Client: My target is a DUF4313 domain-containing protein from Eubacteriales: MNQEEVVLCGSSAYTKKYYLNPDFQKIPQGIQDELKLMCVLYTEDVGGTLTLKFDEDGDLVFETAADEGDLLYDEIGSVLKMKQLQNTKQELLESLEMYYKVMHQLDA

My starting antibody Fv is: VH: EVQLVQSGAEVKKPGSSVKVSCKASGYTFTIYTMHWVRQAPGQGLEWIGEIIIHEDEINYNQKFKDRATLTVDKSTSTAYMELSSLRSEDTAVYYCARSFSAGELWFGFDIWGQGTLVTVSS VL: DIQMTQSPSSVSASVGDRVTITCKASQGIDIALAWYQQKPGKSPKLLIYATKNLRSGVPSRFSDSGSGTDFTLTISSLQPEDFATYFCQQGRSYPYTFGGGTKVEIK

Backbone model:
């Protein structure tokens, strides 16, 4: 019974930093670079934070947030941009889900 | 809309060569592996080889090693399979197929081209 | 080369039937097995990858089981669109060999 989500990566416009979970270091560098670019460009465009997590079913989910007091954060616009990003990067995201599911299965 | 679009059917004489193209669209070409698989009429599937594009690594089924050549053109997102010294037994539909590349893990072939019929006859 | 032996070579079934297809590897392949569906005149379509991983968009009536050498694909309630030929493939070692196929036909 795995109720915990596994963080893949994240980006913050507040700290201007990107994080990749070191458990995913064996993903090919080109994919790591594409993930970083995707996440950093998103938060540079819409502000706030973006976190990508694998849920209990192994599906990759996006979590966006803004700090309390960030009056410039456009909550509706960020969701629209997030959905656009999910659509345009669907193949990358599905490939990462495939990777995670196989990795998790082998560790079980 | 991820697609692999292959070149059209070919009729060839024994002893000649054929070069089949496979143009990829809708995804980042270089982060996947491209495979070639053939299917003789009414028969099963036979793996010819792969090119792991971001590694520039090519692995052939030993059966085809001396006759098959796999290449890619990264600038056009196009893969090619050339088969030389053709014989009637090479009559088949030739498919390109993509797989995700991640180290030692194997994921099957998730996207296939529409197939290219190559007919070898006198 | 790892030989993939698929059985049966064909099965006649009715809509609603449970259909089971087996695939046996000549050597252990751990979980490196995929299942494909192919309809006449079409390219293969990936159903299940690396054992137990259903491809996005594939109906939940498809499932598989096994590890090592003995694997099964199950269609829990056959539908009209499921009449096709099914192939297994191993990805443990080169060359990536396929099973001989199983044709599922209307009874």
């Amino acid at each position: 019974m795995n109720q915990e989500e596994v963080v893949l990566c994240g980006s913050s416009a507040y700290t201007k930093k990107y994080y990749l979970n070191p458990d995913f270091q064996k993903i090919p560098q080109g994919i790591q670079d594409e993930l970083k670019l995707m996440c950093v460009l998103y938060t540079e465009d819409v502000g706030g934070t973006l976190t990508l997590k694998f849920d209990e079913d192994g599906d990759l989910v996006f979590e966006t947030a803004a700090d309390e007091g960030d009056l410039l954060y456009d909550e509706i616009g960020s969701v629209l941009k997030m959905k656009q990003l999910q659509n345009t990067k669907q193949e990358l995201l599905e490939s990462l889900e495939m990777y995670y599911k196989v990795m998790h299965q082998l560790d079980a | 809309e991820v697609q692999l679009v292959q070149s059209g059917a070919e009729v060839k004489k024994p002893g000649s060569s054929v070069k089949v193209s496979c143009k990829a669209s809708g995804y980042t070409f270089t982060i996947y592996t491209m495979h070639w698989v053939r299917q003789a009429p009414g028969q099963g599937l036979e793996w010819i080889g792969e090119i792991i594009i971001h590694e520039d690594e090519i692995n052939y089924n030993q059966k085809f090693k001396d006759r098959a050549t796999l290449t890619v053109d990264k600038s056009t997102s196009t893969a090619y399979m050339e088969l030389s010294s053709l014989r009637s037994e090479d009559t088949a539909v030739y498919y390109c197929a993509r797989s995700f590349s991640a180290g030692e893990l194997w994921f099957g072939f998730d996207i296939w081209g529409q197939g290219t019929l190559v007919t070898v006859s006198s | 080369d790892i030989q993939m032996t698929q059985s049966p070579s064909s099965v006649s079934a009715s809509v609603g039937d449970r259909v089971t297809i087996t695939c046996k590897a000549s050597q252990g392949i751990d979980i490196a097995l995929a299942w494909y569906q192919q309809k006449p005149g079409k390219s293969p379509k990936l159903l299940i990858y690396a054992t137990k991983n259903l491809r996005s968009g594939v109906p939940s009536r498809f499932s598989d089981s096994g590890s090592g050498t003995d694997f099964t694909l199950t269609i829990s309630s056959l539908q009209p669109e499921d009449f096709a030929t099914y192939f297994c493939q191993q990805g443990r070692s080169y060359p990536y060999t396929f099973g001989g196929g199983t044709k599922v036909e209307i009874k």

How does it sit?

Consultant: Every structure and binding effect here is computed, not measured. Numbering is sequential along each chain. The Fv mainly grips a helical stretch of the target, from Glu91 to Leu106. Heavy CDR3 covers its middle, the light chain its far end, and heavy CDR1 and CDR2 reach target residues between Pro28 and Glu34.

Client: True or false: heavy E55K with light T51E changes binding very little.

Consultant: True, as predicted, so the start remains the current lead. Heavy position 55 has no stable contact either way. Light Glu51 hydrogen-bonds to target Gln105, as the threonine's backbone does, while heavy Leu105 loses touch with target Met103.

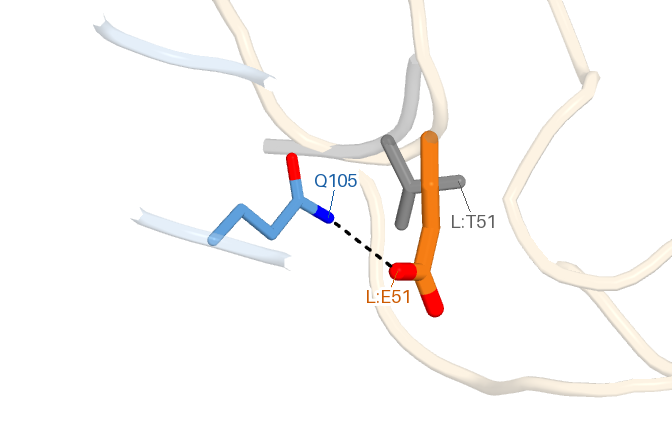
Light T51E beside target Gln105, with the old side chain gray, the new orange and the target blue. These views use one predicted model apiece and draw its polar contacts as dashes; the description keeps to bonds found in a majority of the models.

Client: Do heavy R98N and F100Q undermine the current lead?

Consultant: Yes, predicted binding falls sharply. They remove a salt bridge to target Glu91 and a ring lying against target Ile31, Ser95 and Tyr99. The variant cannot be placed reliably, so its contacts are unknown.

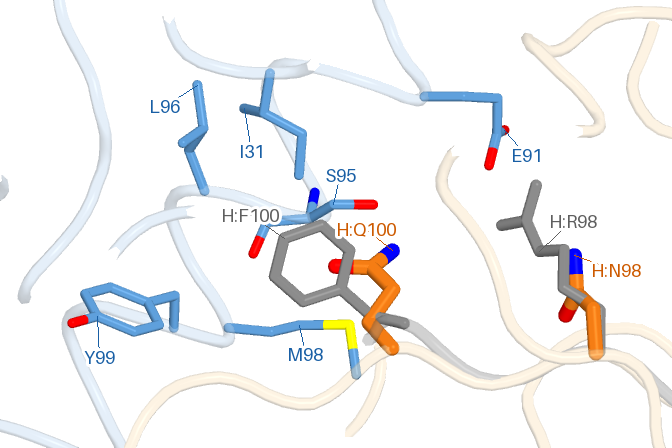
Heavy R98N and F100Q overlaid on the earlier pose, near target Ile31, Glu91, Ser95 and Tyr99.

Client: Does heavy R98Q alone enhance affinity?

Consultant: No, predicted affinity is greatly diminished, with no dependable placement. Neutral glutamine cannot form the salt bridge to target Glu91, suggesting that this charge pair is an anchor.

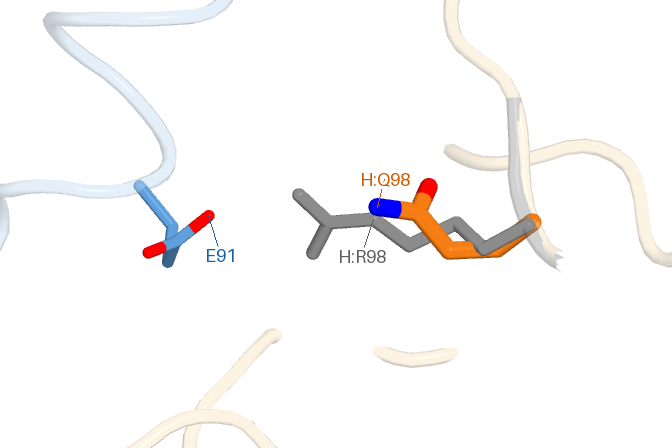
Heavy R98Q overlaid on the earlier pose, near target Glu91.

Client: Is it a worse binder after heavy Y32R?

Consultant: Yes, far worse in the prediction, and its pose is uncertain. Tyrosine both rests against target Ser95 and hydrogen-bonds to it, a fit that flexible, charged arginine probably cannot reproduce.

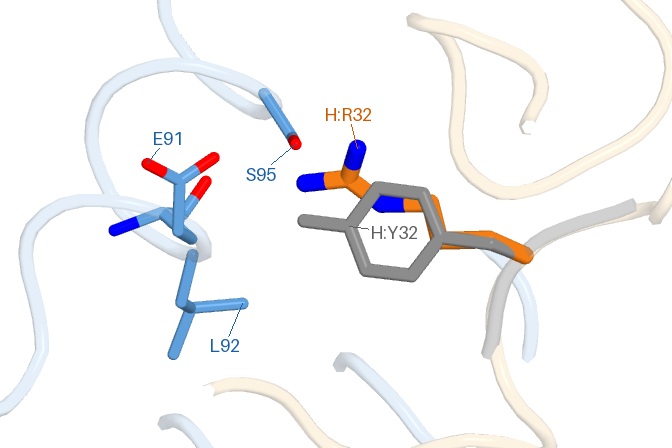
Heavy Y32R overlaid on the earlier pose, near target Glu91, Leu92 and Ser95.

Client: True or false: heavy I31T with F100H makes little difference.

Consultant: False; modelled binding deteriorates badly, and no trustworthy pose emerges. Both original residues touch target Ile31. More polar replacements may suit that greasy patch poorly, though neither can be blamed separately.

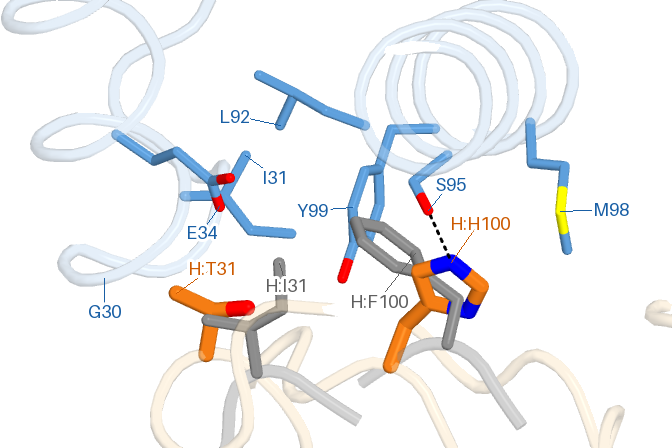
Heavy I31T and F100H near target Ile31, Leu92, Ser95 and Tyr99.

Client: Do heavy H54E and F107L undermine the current lead?

Consultant: No, they are predicted to build on it, and both carry forward. Heavy position 54 trades contact with target Pro28 for a hydrogen bond to the backbone of target Gly30. The smaller heavy Leu107 still meets target Met98, Tyr99 and Val102, while heavy Phe100 gains target Leu96. Either mutation could be responsible.

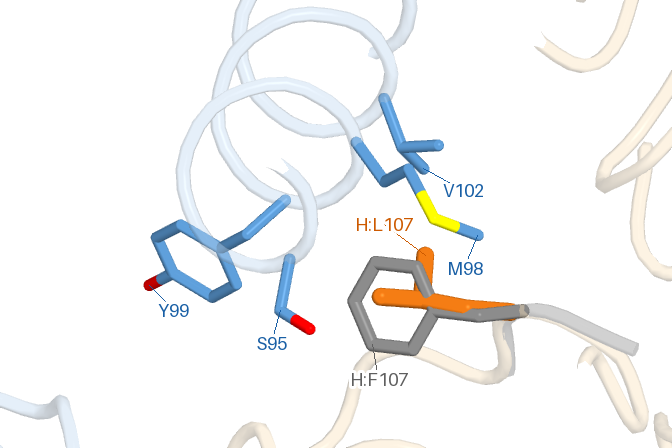
Heavy F107L among target Ser95, Met98, Tyr99 and Val102.

Client: Does heavy F100L with light D30F enhance affinity?

Consultant: No, computed affinity drops steeply, leaving no convincing pose. Light Asp30 has no consistent contact to lose, whereas heavy Phe100 sits among target Ile31, Ser95, Leu96 and Tyr99. Leucine may underfill that pocket, but its effect is not isolated.

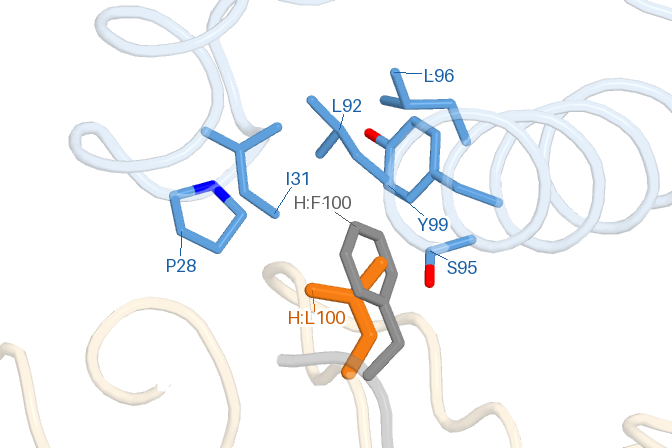
Heavy F100L among target Ile31, Ser95, Leu96 and Tyr99.

Client: Is binding worse after heavy L105V?

Consultant: No, it is expected to be about the same, and the current lead stays. Valine is shorter but keeps the hydrophobic contacts with target Tyr99, Val102 and Met103.

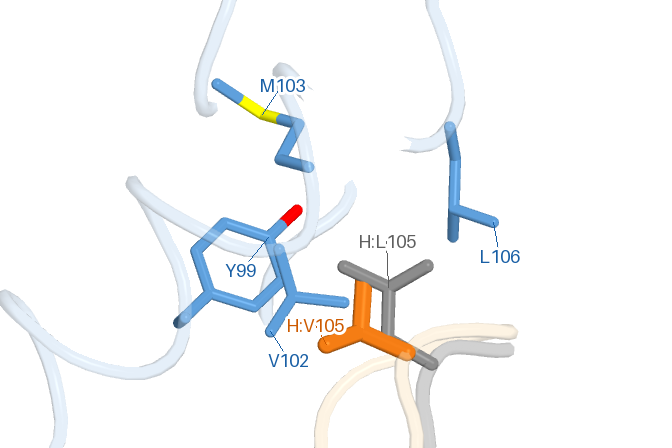
Heavy L105V beside target Tyr99, Val102 and Met103.

Client: True or false: heavy I31F changes binding very little.

Consultant: False; predicted binding improves greatly, making this the current lead. Isoleucine touches only target Ile31, while the ring also reaches target Gly30, Glu34 and Leu92. That broader packing apparently outweighs the loss of heavy Thr28's hydrogen bond to target Glu34.

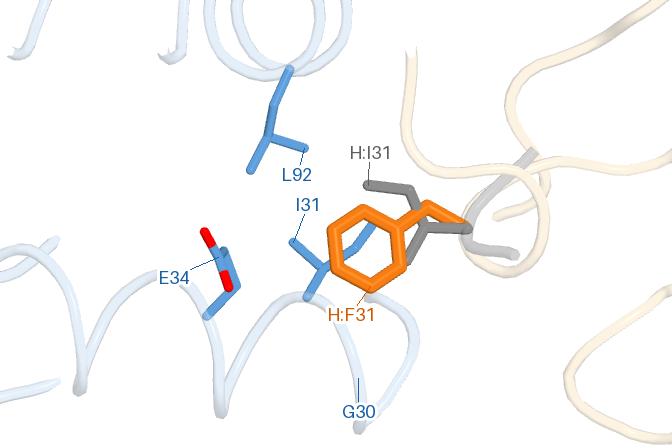
Heavy I31F beside target Gly30, Ile31, Glu34 and Leu92.

Client: Do heavy G26N and F100W undermine the current lead?

Consultant: Yes, severely, in the prediction. Heavy position 26 loses a glancing contact with target Glu91. Tryptophan keeps phenylalanine's partners and adds target Ile27 and Leu96, so the contacts alone don't explain the drop. Its bulk might strain the fit.

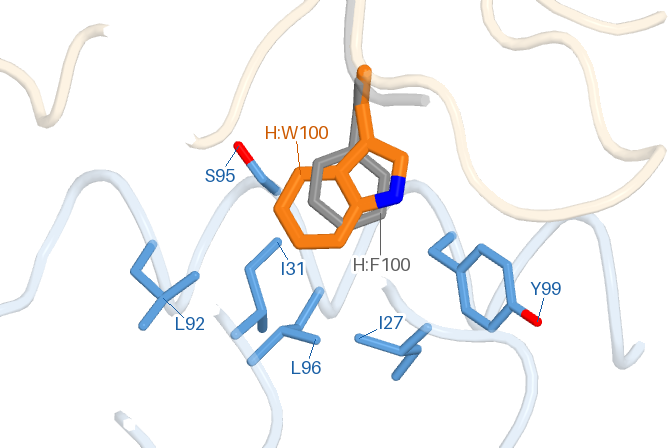
Heavy F100W among target Ile27, Ile31, Ser95, Leu96 and Tyr99.

Client: Does the variant with heavy L105I and F109I show enhanced affinity?

Consultant: Yes, modelled affinity is enhanced, and it becomes the current lead. Heavy Ile105 still meets target Tyr99, Val102 and Met103, and heavy position 109 has no lasting target contact before or after. The cause is unclear; a subtle change in loop shape is possible.

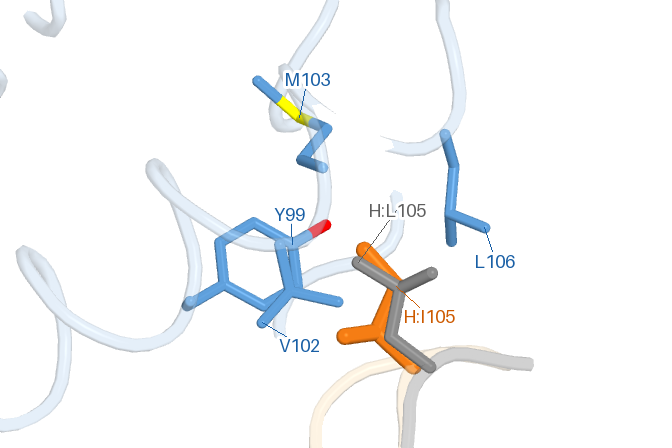
Heavy L105I beside target Tyr99, Val102 and Met103.

Client: Is it a worse binder after heavy L107I with light Y49R?

Consultant: Yes, it is predicted to bind much worse. Heavy Ile107 loses target Tyr99, and light Arg49 keeps target Met98 but loses Val102. Light Thr51 gains a hydrogen bond to target Gln105 and light Asn53 reaches target Met98, seemingly too little to replace the hydrophobic packing.

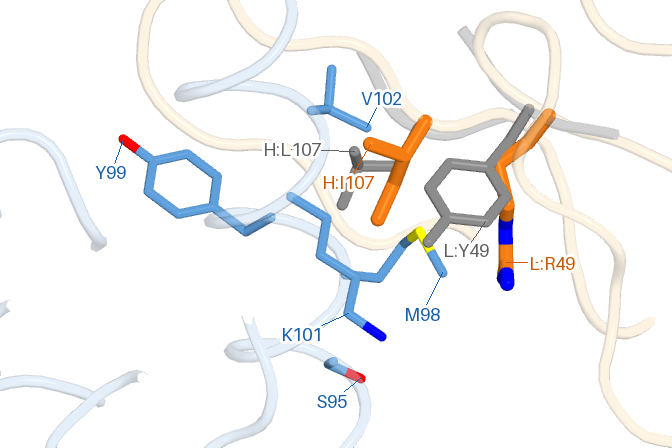
Heavy L107I and light Y49R near target Met98, Tyr99 and Val102.

Client: True or false: heavy G26S makes little difference.

Consultant: True by computation, so the current lead stands. Serine, like glycine, only grazes target Glu91.

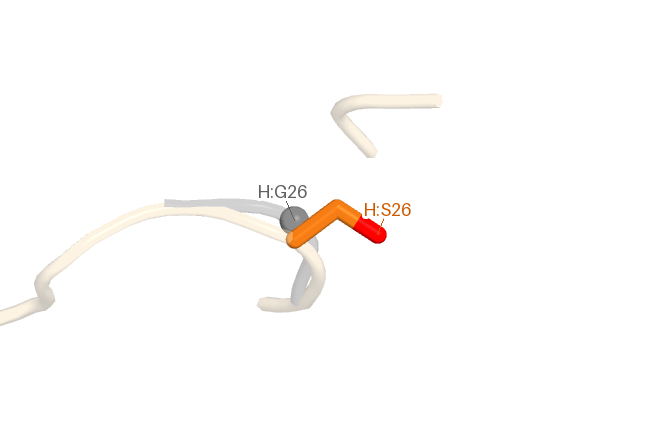
Heavy G26S, with no target residue close enough to draw.

Client: Does heavy Y27F undermine the current lead?

Consultant: No, it keeps pace in the prediction, but is not carried forward. Either ring lies against target Glu91, so the hydroxyl seems dispensable.

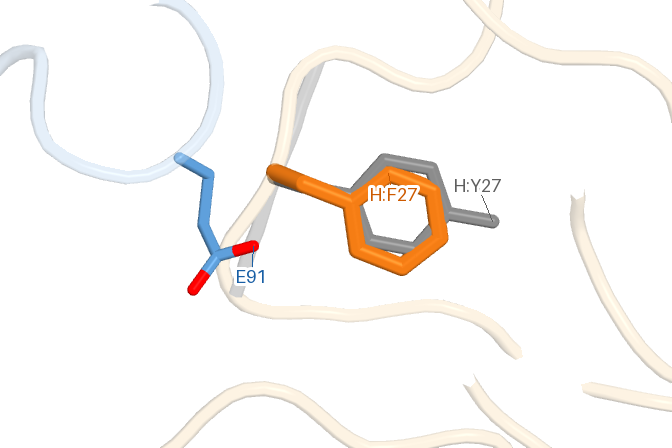
Heavy Y27F beside target Glu91.

Client: Does heavy G26K with light I31W enhance affinity?

Consultant: No, expected affinity is diminished. Lysine merely brushes target Glu91, forming no salt bridge. Light Trp31 keeps target Leu106 but exchanges Gln105 for Val102. The larger ring may fit less well, though either mutation could be the cause.

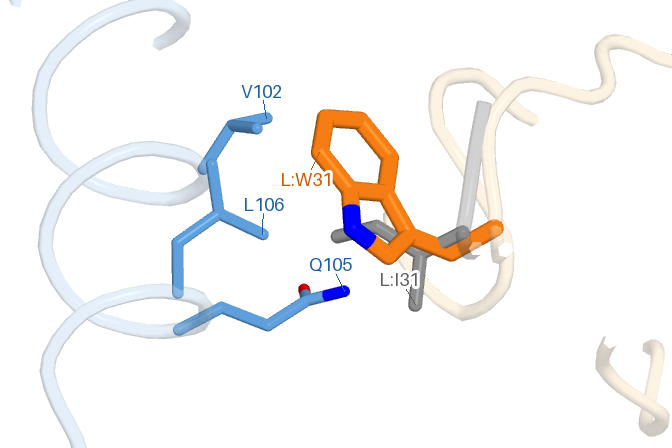
Light I31W near target Val102, Gln105 and Leu106.

Client: Which design is best overall?

Consultant: The one carrying heavy I31F, H54E, L105I, F107L and F109I, predicted to bind far better than the start, with a confidently modelled interface: VH: EVQLVQSGAEVKKPGSSVKVSCKASGYTFTFYTMHWVRQAPGQGLEWIGEIIIEEDEINYNQKFKDRATLTVDKSTSTAYMELSSLRSEDTAVYYCARSFSAGEIWLGIDIWGQGTLVTVSS VL: DIQMTQSPSSVSASVGDRVTITCKASQGIDIALAWYQQKPGKSPKLLIYATKNLRSGVPSRFSDSGSGTDFTLTISSLQPEDFATYFCQQGRSYPYTFGGGTKVEIK

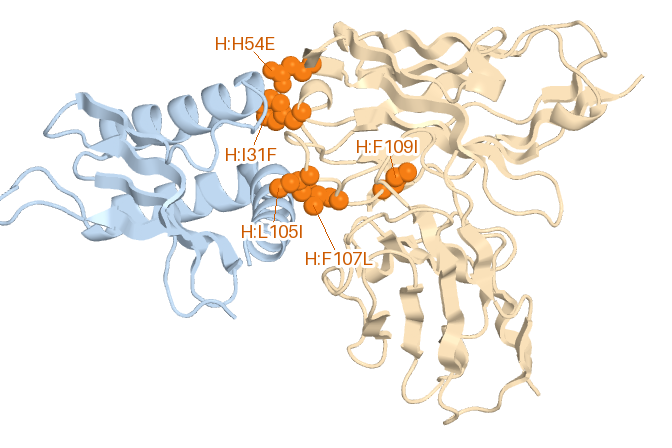
The final complex, with the target pale blue, the binder pale orange and the mutated side chains as orange spheres.

Client: What does this target want from a binder?

Consultant: The predictions favor a hydrophobic center with polar anchors at its ends. At one end, heavy Arg98 pairs with target Glu91 and heavy Tyr32 hydrogen-bonds to target Ser95. At the other, light CDR2 hydrogen-bonds to target Gln105.

They favor phenylalanine at heavy 31, the clearest single gain, and at heavy 100, both against target Ile31 and Leu92. Aliphatic side chains at heavy 105 and 107, together with light Tyr49, cover the patch from target Met98 to Met103. Heavy Glu54 and Ile109 belong to favorable pairs, without individual credit.

They argue against removing the charge at heavy 98 or putting arginine at heavy 32. Replacing heavy Phe100, or thinning the packing around target Tyr99 and Val102, also looks costly, though that evidence comes only from paired mutations.